User: The target is a DUF4440 domain-containing protein.

Target sequence: MKILIKVSGFILLNTIFLNCSTNNIQSESQIRAEIQNQLDKCIKAVETKDIELYMDLIPEDFIIYDESGEIISREKQKEYTLRDWSIIDRTLSNKYIADSIKINGDSAIVFTSQRWERLMFQRDGKATDTVLTTQKHIETWKRTKKGWLNYDVKELGGQVFINGKEYQN

Starting minibinder: MRFLANMRKYSGFIVEFLIEMAKYKAEQKGDEEALRAVDEVTRRYKSGEISAKQAENALFAILARLD

Predicted starting complex, target first:
């Protein structure tokens, strides 16, 4: 099969390069900077409503689960993302920061914070509210052949403000 | 990867937002069936019978019918 022949040849070449083992060690600051760059791409995708950039940040081997625990396709995730963005008029500011990192081999636990301010449509679909969201997360990142990618996010808490007043549910 | 983790934190906020929008649009169109559908989703969500994401999916489906 053509694909298997190419993969075999590519694997042999990559094995030779990967056997320079100590040359692949990244410092903590380099890993944190790479992860921060990925977070910056995420907020850029959200800010510009760039669905292709957003989907490229999702690892191809990541199994996407909805909130009910059902597996969904990448096409369905794309549809849900566009739907979620449809009620946002525009982003005013979005900061997403890798505050600290704990590295264990090819895995990292990253503590992040996000502050996202946006105009959201009111119920008439015309007027807007200013919505400020703050969140903290614990994220699992893994080293892949495409670099460090996000594989899990757990929320630690946050706040929502609507026109400067804290939302209570 | 779920940068929409921020969406999960605010699923209650988003659901309330969608309820109000769907009610408004259904009322504008005089769509009594859509109004009943919104009320039913609201009841199920607030009772805990359905999750926030299930409510979001249902409310977006109602909104799509109203467009």
């Amino acid at each position: 099969m053509k694909i298997l022949i190419k993969v075999s040849g590519f694997i042999l070449l990559n094995t030779i390069f990967l056997n320079c083992s100590t040359n692949n060690i990244q410092s903590e600051s380099q890993i944190r900077a790479e992860i921060q760059n990925q977070l910056d791409k995420c907020i850029k995708a959200v800010e510009t409503k760039d669905i292709e950039l957003y989907m490229d940040l999702i690892p191809e081997d990541f199994i996407i689960y909805d909130e009910s625990g059902e597996i969904i396709s990448r096409e369905k995730q794309k549809e849900y993302t566009l739907r979620d963005w449809s009620i946002i008029d525009r982003t005013l500011s979005n900061k997403y920061i890798a505050d600290s990192i704990k590295i264990n081999g090819d895995s990292a636990i990253v503590f992040t914070s996000q502050r996202w301010e946006r105009l959201m449509f009111q119920r008439d679909g015309k007027a807007t509210d200013t919505v400020l969201t703050t969140q903290k997360h614990i994220e699992t990142w893994k080293r892949t052949k495409k670099g460090w990618l996000n594989y899990d996010v757990k929320e630690l808490g946050g706040q929502v403000f609507i026109n400067g007043k804290e939302y209570q549910n | 990867m779920r940068f929409l983790a921020n969406m999960r934190k605010y699923s209650g906020f988003i659901v309330e937002f969608l309820i109000e929008m769907a009610k408004y649009k259904a009322e504008q169109k005089g769509d009594e069936e859509a109004l009943r559908a919104v009320d039913e989703v609201t009841r199920r969500y607030k009772s805990g019978e359905i999750s926030a994401k299930q409510a979001e999916n249902a409310l977006f489906a109602i909104l799509a019918r109203l467009d």

Every gain, loss or lack of change discussed here, like every structure, is estimated by computation rather than measured. What does p.Phe13Tyr do to the binder?

Advisor: The modelled interface improves greatly, and this design becomes the incumbent. In helix 1, Phe13 rests against the target's Met120, Val131, Ile162 and Tyr167; tyrosine keeps all but Met120. The pose shifts, bringing binder Leu4 onto target Tyr54 and binder Met7 onto target Glu155 and Gly158. The added hydroxyl has no evident partner, so the gain may come from this repositioning.

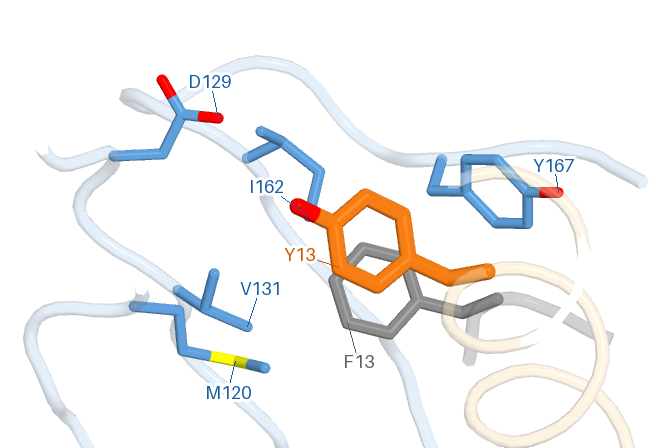
The p.Phe13Tyr edit, with the old side chain gray, the new one orange, and target residues including Met120, Val131, Ile162 and Tyr167 blue. These views use one predicted model apiece and draw its polar contacts as dashes; the description keeps to bonds found in a majority of the models.

User: Building on that, what about p.Asn6Tyr?

Advisor: It is predicted to weaken binding sharply and is dropped. Asn6, in the binder's opening loop, only grazes target Gln135 and Glu155, and tyrosine finds no firmer hold near Asp84 and Glu155. Binder Met7 loses target Gln159, and binder Lys9 loses target Val160 and Tyr167, suggesting that the ring disturbs its neighbours.

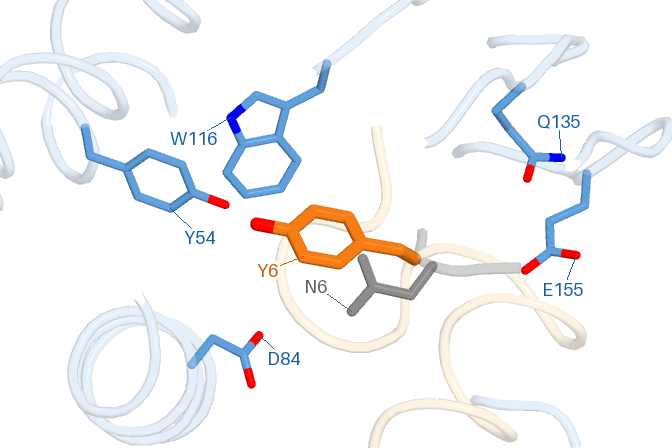
The p.Asn6Tyr edit beside target Asp84, Gln135 and Glu155.

User: How does p.Tyr24His fare?

Advisor: The modelled interaction gets weaker, so Tyr24 stays. This helix 1 tyrosine lies against target Arg123 and Asp124, whereas histidine reaches only Arg123. The smaller ring probably covers too little of that target loop.

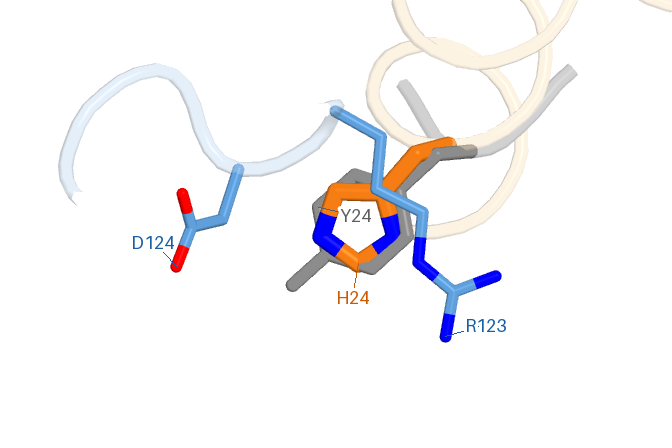
The p.Tyr24His edit with target Arg123 and Asp124.

User: What if p.Leu4Trp is combined with p.Tyr10Val?

Advisor: That design is expected to be a much weaker binder, and the incumbent stands. In the opening loop, Trp4 keeps leucine's contact with target Cys42 but trades Tyr54 for Tyr96. In helix 1, Tyr10 hydrogen-bonds to target Arg118 and also touches Met120, Thr133 and Val160; the short valine retains only Thr133. That loss is a plausible cause, though the edits' effects cannot be separated.

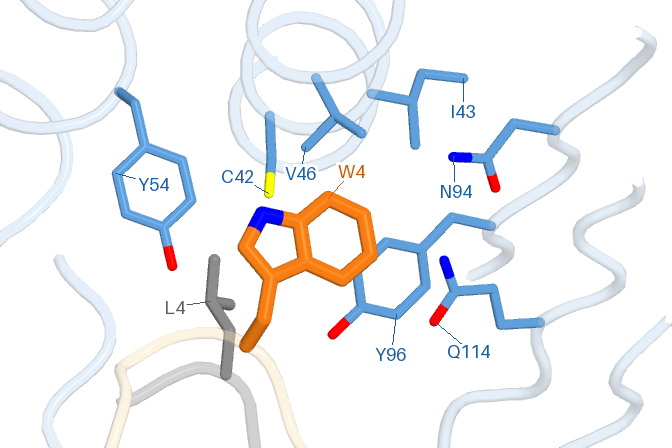
The p.Leu4Trp edit among target Cys42, Tyr54 and Tyr96.

User: And p.Glu56Leu with p.Phe60Tyr?

Advisor: The modelled interface deteriorates severely, so neither helix 3 edit is kept. Leu56 removes a negative charge near target Asp84 but makes no stable contact. Phe60 sits against target Arg83 and Ile87, while tyrosine hydrogen-bonds to the Arg83 backbone and leaves Ile87. Lost hydrophobic packing may outweigh the new bond, but either edit could be responsible.

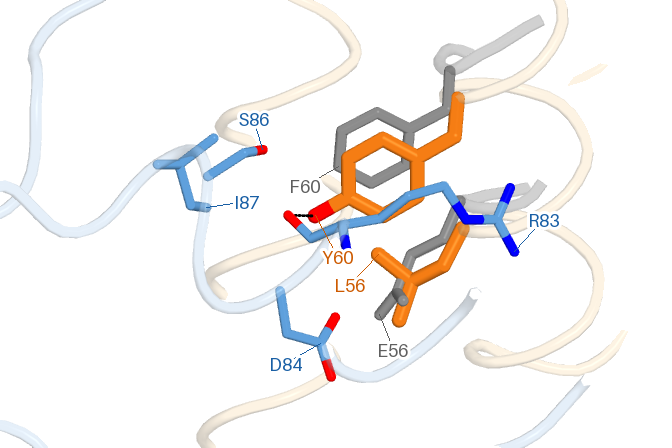
The p.Phe60Tyr and p.Glu56Leu edits with target Arg83, Asp84 and Ile87.

User: What comes of p.Tyr13Thr plus p.Gln54Thr?

Advisor: The pair is predicted to weaken binding greatly and is discarded. In the incumbent, Tyr13 nestles against target Val131, Ile162 and Tyr167, while Gln54 in helix 3 just brushes target Ser68. The edited binder cannot be placed reliably, so its contacts are unknown. Threonine may be too small and polar for the hydrophobic patch, though this design does not isolate it.

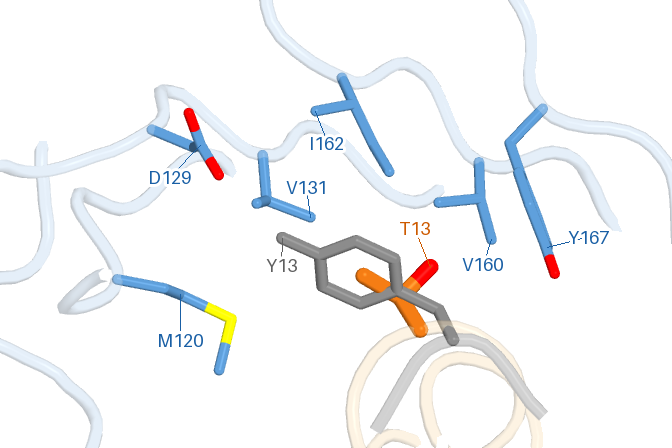
The p.Tyr13Thr edit with target Val131, Ile162 and Tyr167.

User: How about p.Glu20Ile together with p.Lys53Glu?

Advisor: A weaker binder is expected, and the incumbent remains. Glu20 in helix 1 hardly meets target Arg123; with isoleucine there, the binder adopts a different pose in which this residue touches target Val160, Tyr167, Gln168 and Asn169. In helix 3, Lys53 contacts target Glu67 near the positive Arg83. Glu53 hydrogen-bonds to target Tyr80 but approaches the negative Asp66, perhaps exchanging one repulsion for another. Neither edit can be blamed alone.

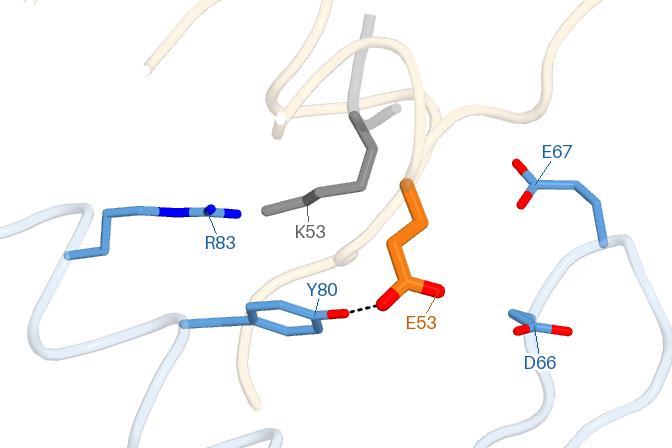
The p.Lys53Glu edit amid target Asp66, Glu67, Tyr80 and Arg83.

User: What does p.Phe3Leu do?

Advisor: Predicted binding is about the same, and the edit is not adopted. In the opening loop, Phe3 leans on target Tyr54, Leu57 and Ile58. Leucine touches target Cys42 and Tyr54, with a backbone hydrogen bond to the latter, while binder Leu4 loses Tyr54. It looks like an even trade.

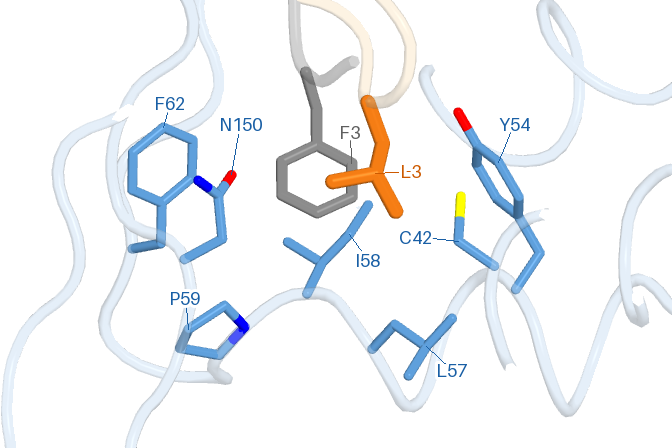
The p.Phe3Leu edit near target Cys42, Tyr54, Leu57 and Ile58.

User: And p.Tyr13Ile?

Advisor: The modelled interaction holds steady, so the incumbent keeps Tyr13. Isoleucine retains target Ile162 and Tyr167 and swaps Val131 for Val160 as the pose shifts. Since a branched hydrocarbon does about as well as tyrosine, neither the ring nor the hydroxyl appears essential here.

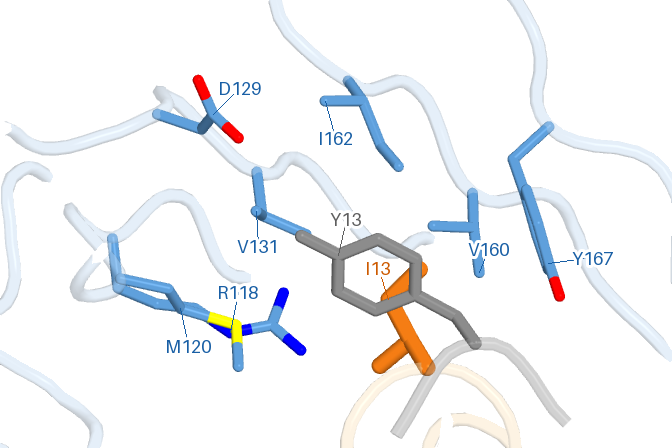
The p.Tyr13Ile edit with target Val131, Val160, Ile162 and Tyr167.

User: What happens with p.Tyr13Trp and p.Asn57His?

Advisor: The modelled interaction gets far weaker, and both are rejected. The edits replace the tyrosine lying on target Val131, Ile162 and Tyr167 and the helix 3 asparagine that hydrogen-bonds to target Tyr80 and Arg83. No dependable pose emerges, so crowding by tryptophan and loss of those bonds remain only possibilities.

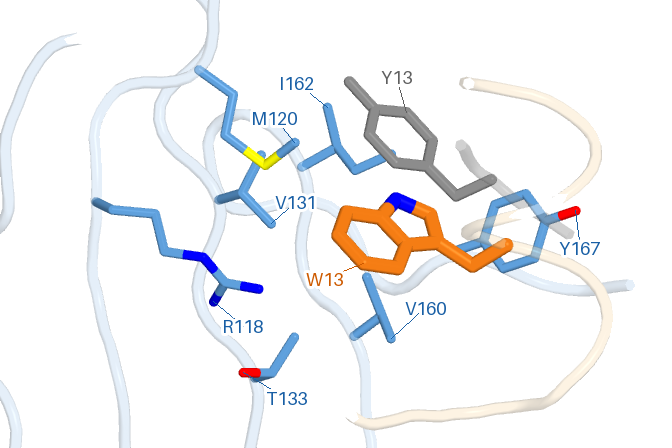
The p.Tyr13Trp edit with target Met120, Val131, Ile162 and Tyr167.

User: How does p.Tyr24Ile compare with the incumbent?

Advisor: It is predicted to weaken binding and is set aside. Like histidine, isoleucine keeps target Arg123 but misses Asp124; binder Phe60 also slips off target Ile87. Both replacements suggest that tyrosine's long, flat side chain is useful for spanning this loop.

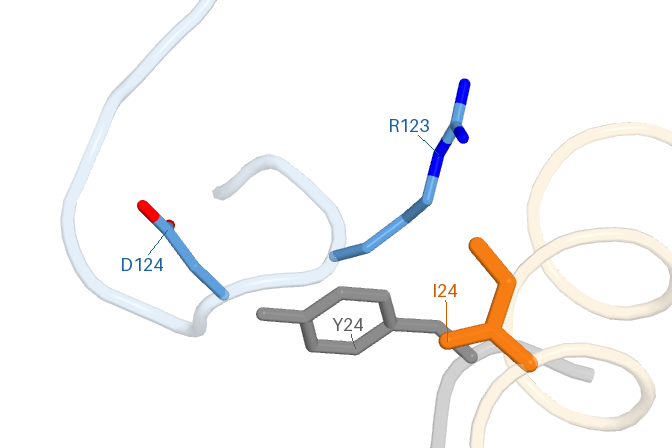
The p.Tyr24Ile edit beside target Arg123 and Asp124.

User: What about p.Asn6His?

Advisor: The modelled interface deteriorates, so Asn6 stays. Asparagine skims target Gln135 and Glu155, and histidine skims only Glu155. Nearby, binder Ala5 loses its backbone hydrogen bond to target Gln135, while binder Leu4 and Met7 lose target Tyr54 and Thr133, respectively. As with tyrosine, a ring here seems to unsettle the loop.

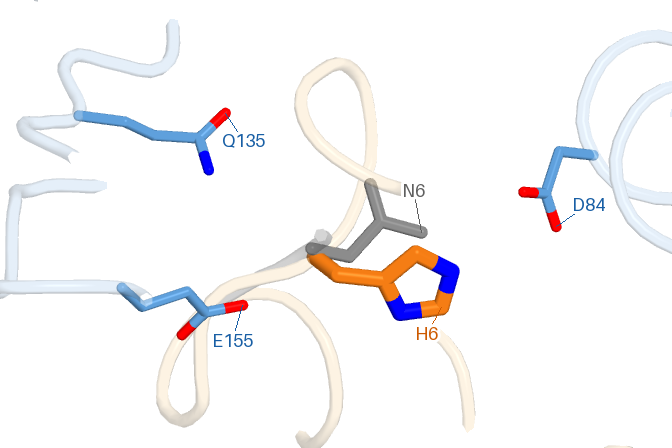
The p.Asn6His edit near target Asp84, Gln135 and Glu155.

User: What is the effect of p.Arg2Tyr with p.Met7His?

Advisor: This design is expected to be a stronger binder and becomes the incumbent. Both edits lie in the opening loop. Arg2 scarcely reaches target Tyr65, whereas Tyr2 settles against target Trp116. Met7 lies across the target strands carrying Thr133, Gln135, Gly158 and Gln159. His7 keeps much of that packing and adds hydrogen bonds to the backbone of target Thr134 and Gln159, while its own backbone bonds to Glu155. A polar ring plausibly suits these exposed backbone groups, but the credit belongs to the pair.

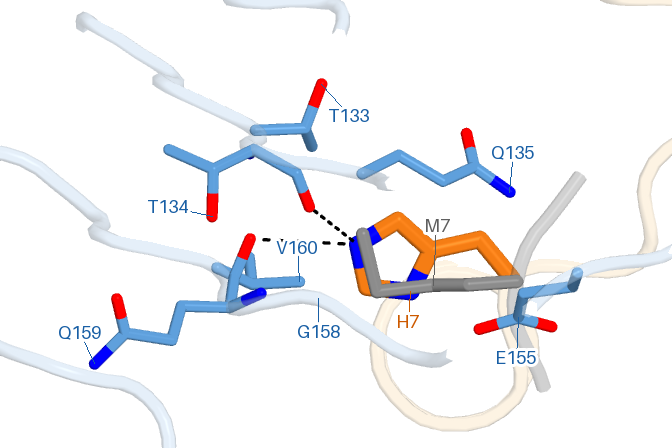
The p.Met7His edit with target Thr134, Gln135, Glu155 and Gln159.

User: With those in place, what does p.Glu56Ile do?

Advisor: The modelled interface is essentially no better or worse, and Glu56 stays. Isoleucine removes the negative charge beside target Asp84 and only brushes Arg83. Binder Lys53 gains salt bridges to target Asp66 and Glu70, but the opening loop loses contacts with target Tyr54, Ile58 and Phe62, which may cancel the benefit.

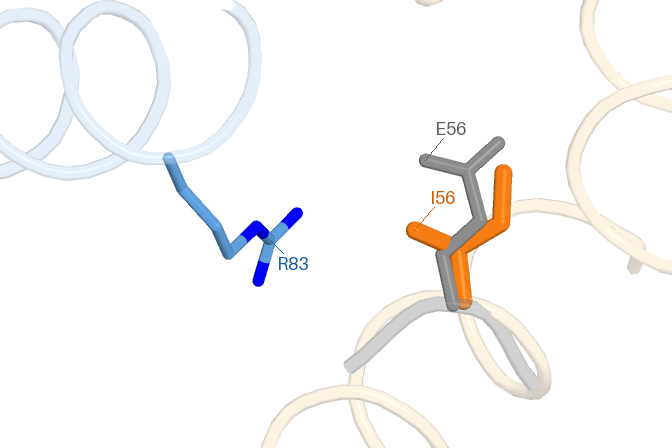
The p.Glu56Ile edit beside target Arg83.

User: And p.Tyr10Trp combined with p.Gly12Ile?

Advisor: Expected binding hardly changes, so neither helix 1 edit is carried forward. Trp10 gives up tyrosine's hydrogen bond to target Arg118 but keeps Met120 and Thr133 and adds Val131 and Val160. Ile12 rests on target Tyr167 and Asn169, where glycine offered almost nothing. The pose shifts, and the extra packing may offset the lost bond and some lost loop contacts.

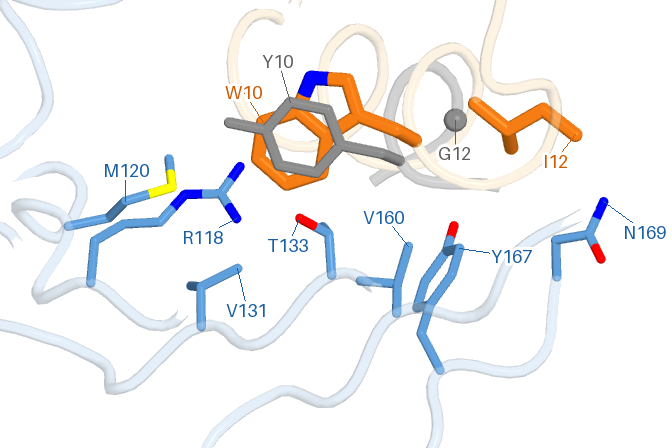
The p.Tyr10Trp and p.Gly12Ile edits with target Arg118, Met120, Tyr167 and Asn169.

User: How do p.Lys25Gln and p.Ser51Tyr fare together?

Advisor: The modelled interaction stays about level, leaving the incumbent in place. In helix 1, Gln25 turns a faint contact with target Arg123 into a hydrogen bond to its backbone. In the loop before helix 3, Tyr51 replaces serine's hydrogen bond to target Glu67 with packing against Glu67 and Ser68. Binder His7 loses its backbone bond to target Glu155, so gains and losses seem to balance.

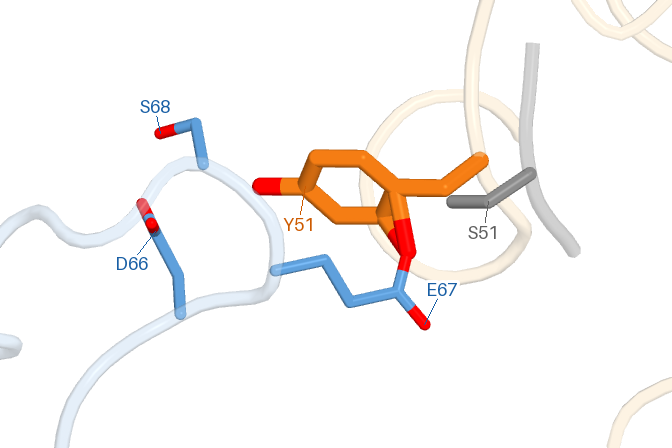
The p.Ser51Tyr edit near target Asp66, Glu67 and Ser68.

User: What does p.Phe17Leu do?

Advisor: It is predicted to strengthen binding and joins the incumbent. Phe17 in helix 1 touches target Ile87, Phe121 and Gln122, and leucine keeps only Gln122. However, binder Tyr13 regains target Val131, and binder Met21 reaches target Ile87. The smaller side chain may let its neighbours on the helix seat better.

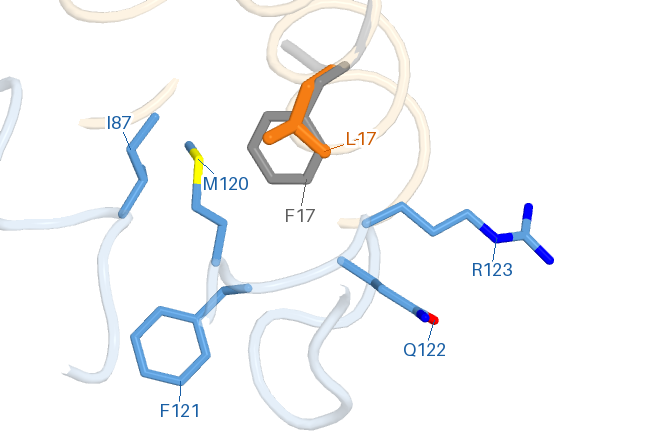
The p.Phe17Leu edit among target Ile87, Phe121 and Gln122.

User: What about p.Phe3Leu now, alongside p.Glu56Asp?

Advisor: No real change in binding is predicted, and neither is kept. Binder Phe3 by now only grazes target Tyr54, while leucine rests on Tyr54 and Ile58. The shorter Asp56 no longer sits close to target Asp84 and just skims Arg83. Both changes look helpful locally, so the contacts do not explain the flat outcome.

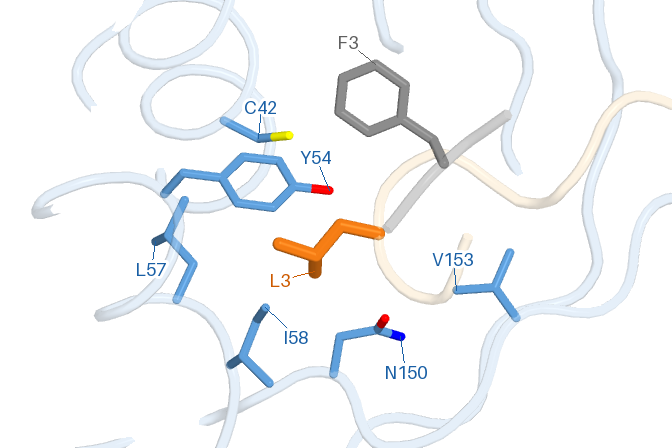
The p.Phe3Leu edit, with the old binder laid onto the new pose, near target Tyr54, Leu57 and Ile58.

User: And p.Phe3Ser?

Advisor: This design is expected to bind about as well as the incumbent, which stays. Serine exchanges a marginal contact with target Tyr54 for equally marginal ones with Gln114, Gln135 and His137, and binder Tyr2 picks up target Val153. In this setting, position 3 apparently needs no large hydrophobic side chain.

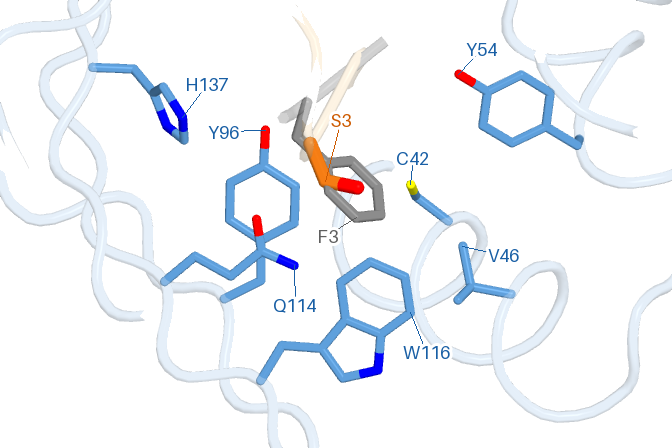
The p.Phe3Ser edit with target Tyr54, Gln114 and His137.

User: Which design comes out best overall?

Advisor: The incumbent carrying p.Arg2Tyr, p.Met7His, p.Phe13Tyr and p.Phe17Leu. It is expected to be a far stronger binder than the start, and its interface is modelled with confidence.

Its sequence: MYFLANHRKYSGYIVELLIEMAKYKAEQKGDEEALRAVDEVTRRYKSGEISAKQAENALFAILARLD

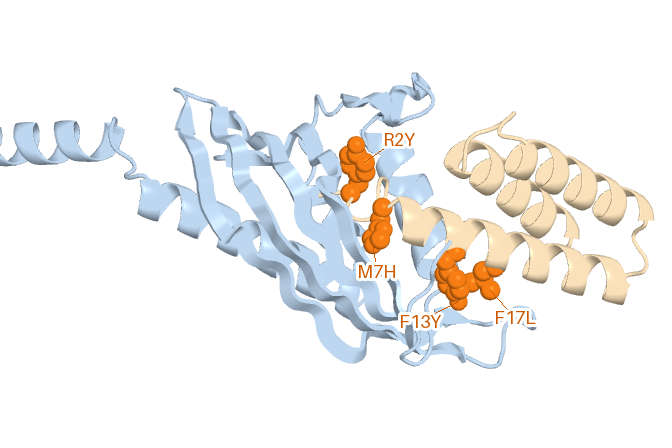
The whole final complex, with the target pale blue, the binder pale orange, and side chains that differ from the start as orange spheres.

User: So what does this target want from a binder?

Advisor: The predictions favor an interface shared among the binder's opening loop, helix 1 and helix 3. In the loop, they favor Tyr2 and His7 together. Tyr2 ends up against target Phe62 and Gln77, and His7 hydrogen-bonds to the backbone of target Thr134 and Gln159. Binder position 3 tolerates leucine or serine, while position 6 does better with asparagine than with either ring tried.

On helix 1, they favor a large aromatic at position 10, over target Met120 and Thr133, although the evidence comes from paired edits. Binder position 13 suits tyrosine or isoleucine against target Ile162 and Tyr167. Leucine is preferred to phenylalanine at 17, and tyrosine to histidine or isoleucine at 24, where it spans target Arg123 and Asp124.

On helix 3, they favor keeping Asn57 hydrogen-bonded to target Arg83 and Phe60 against target Arg83 and Ile87, again judging from paired edits. Relieving the apparent repulsion at binder position 56 brings no predicted gain. The combinations to avoid are those that put valine at 10, threonine or tryptophan at 13, glutamate at 53 or tyrosine at 60, though their partner edits may share the blame.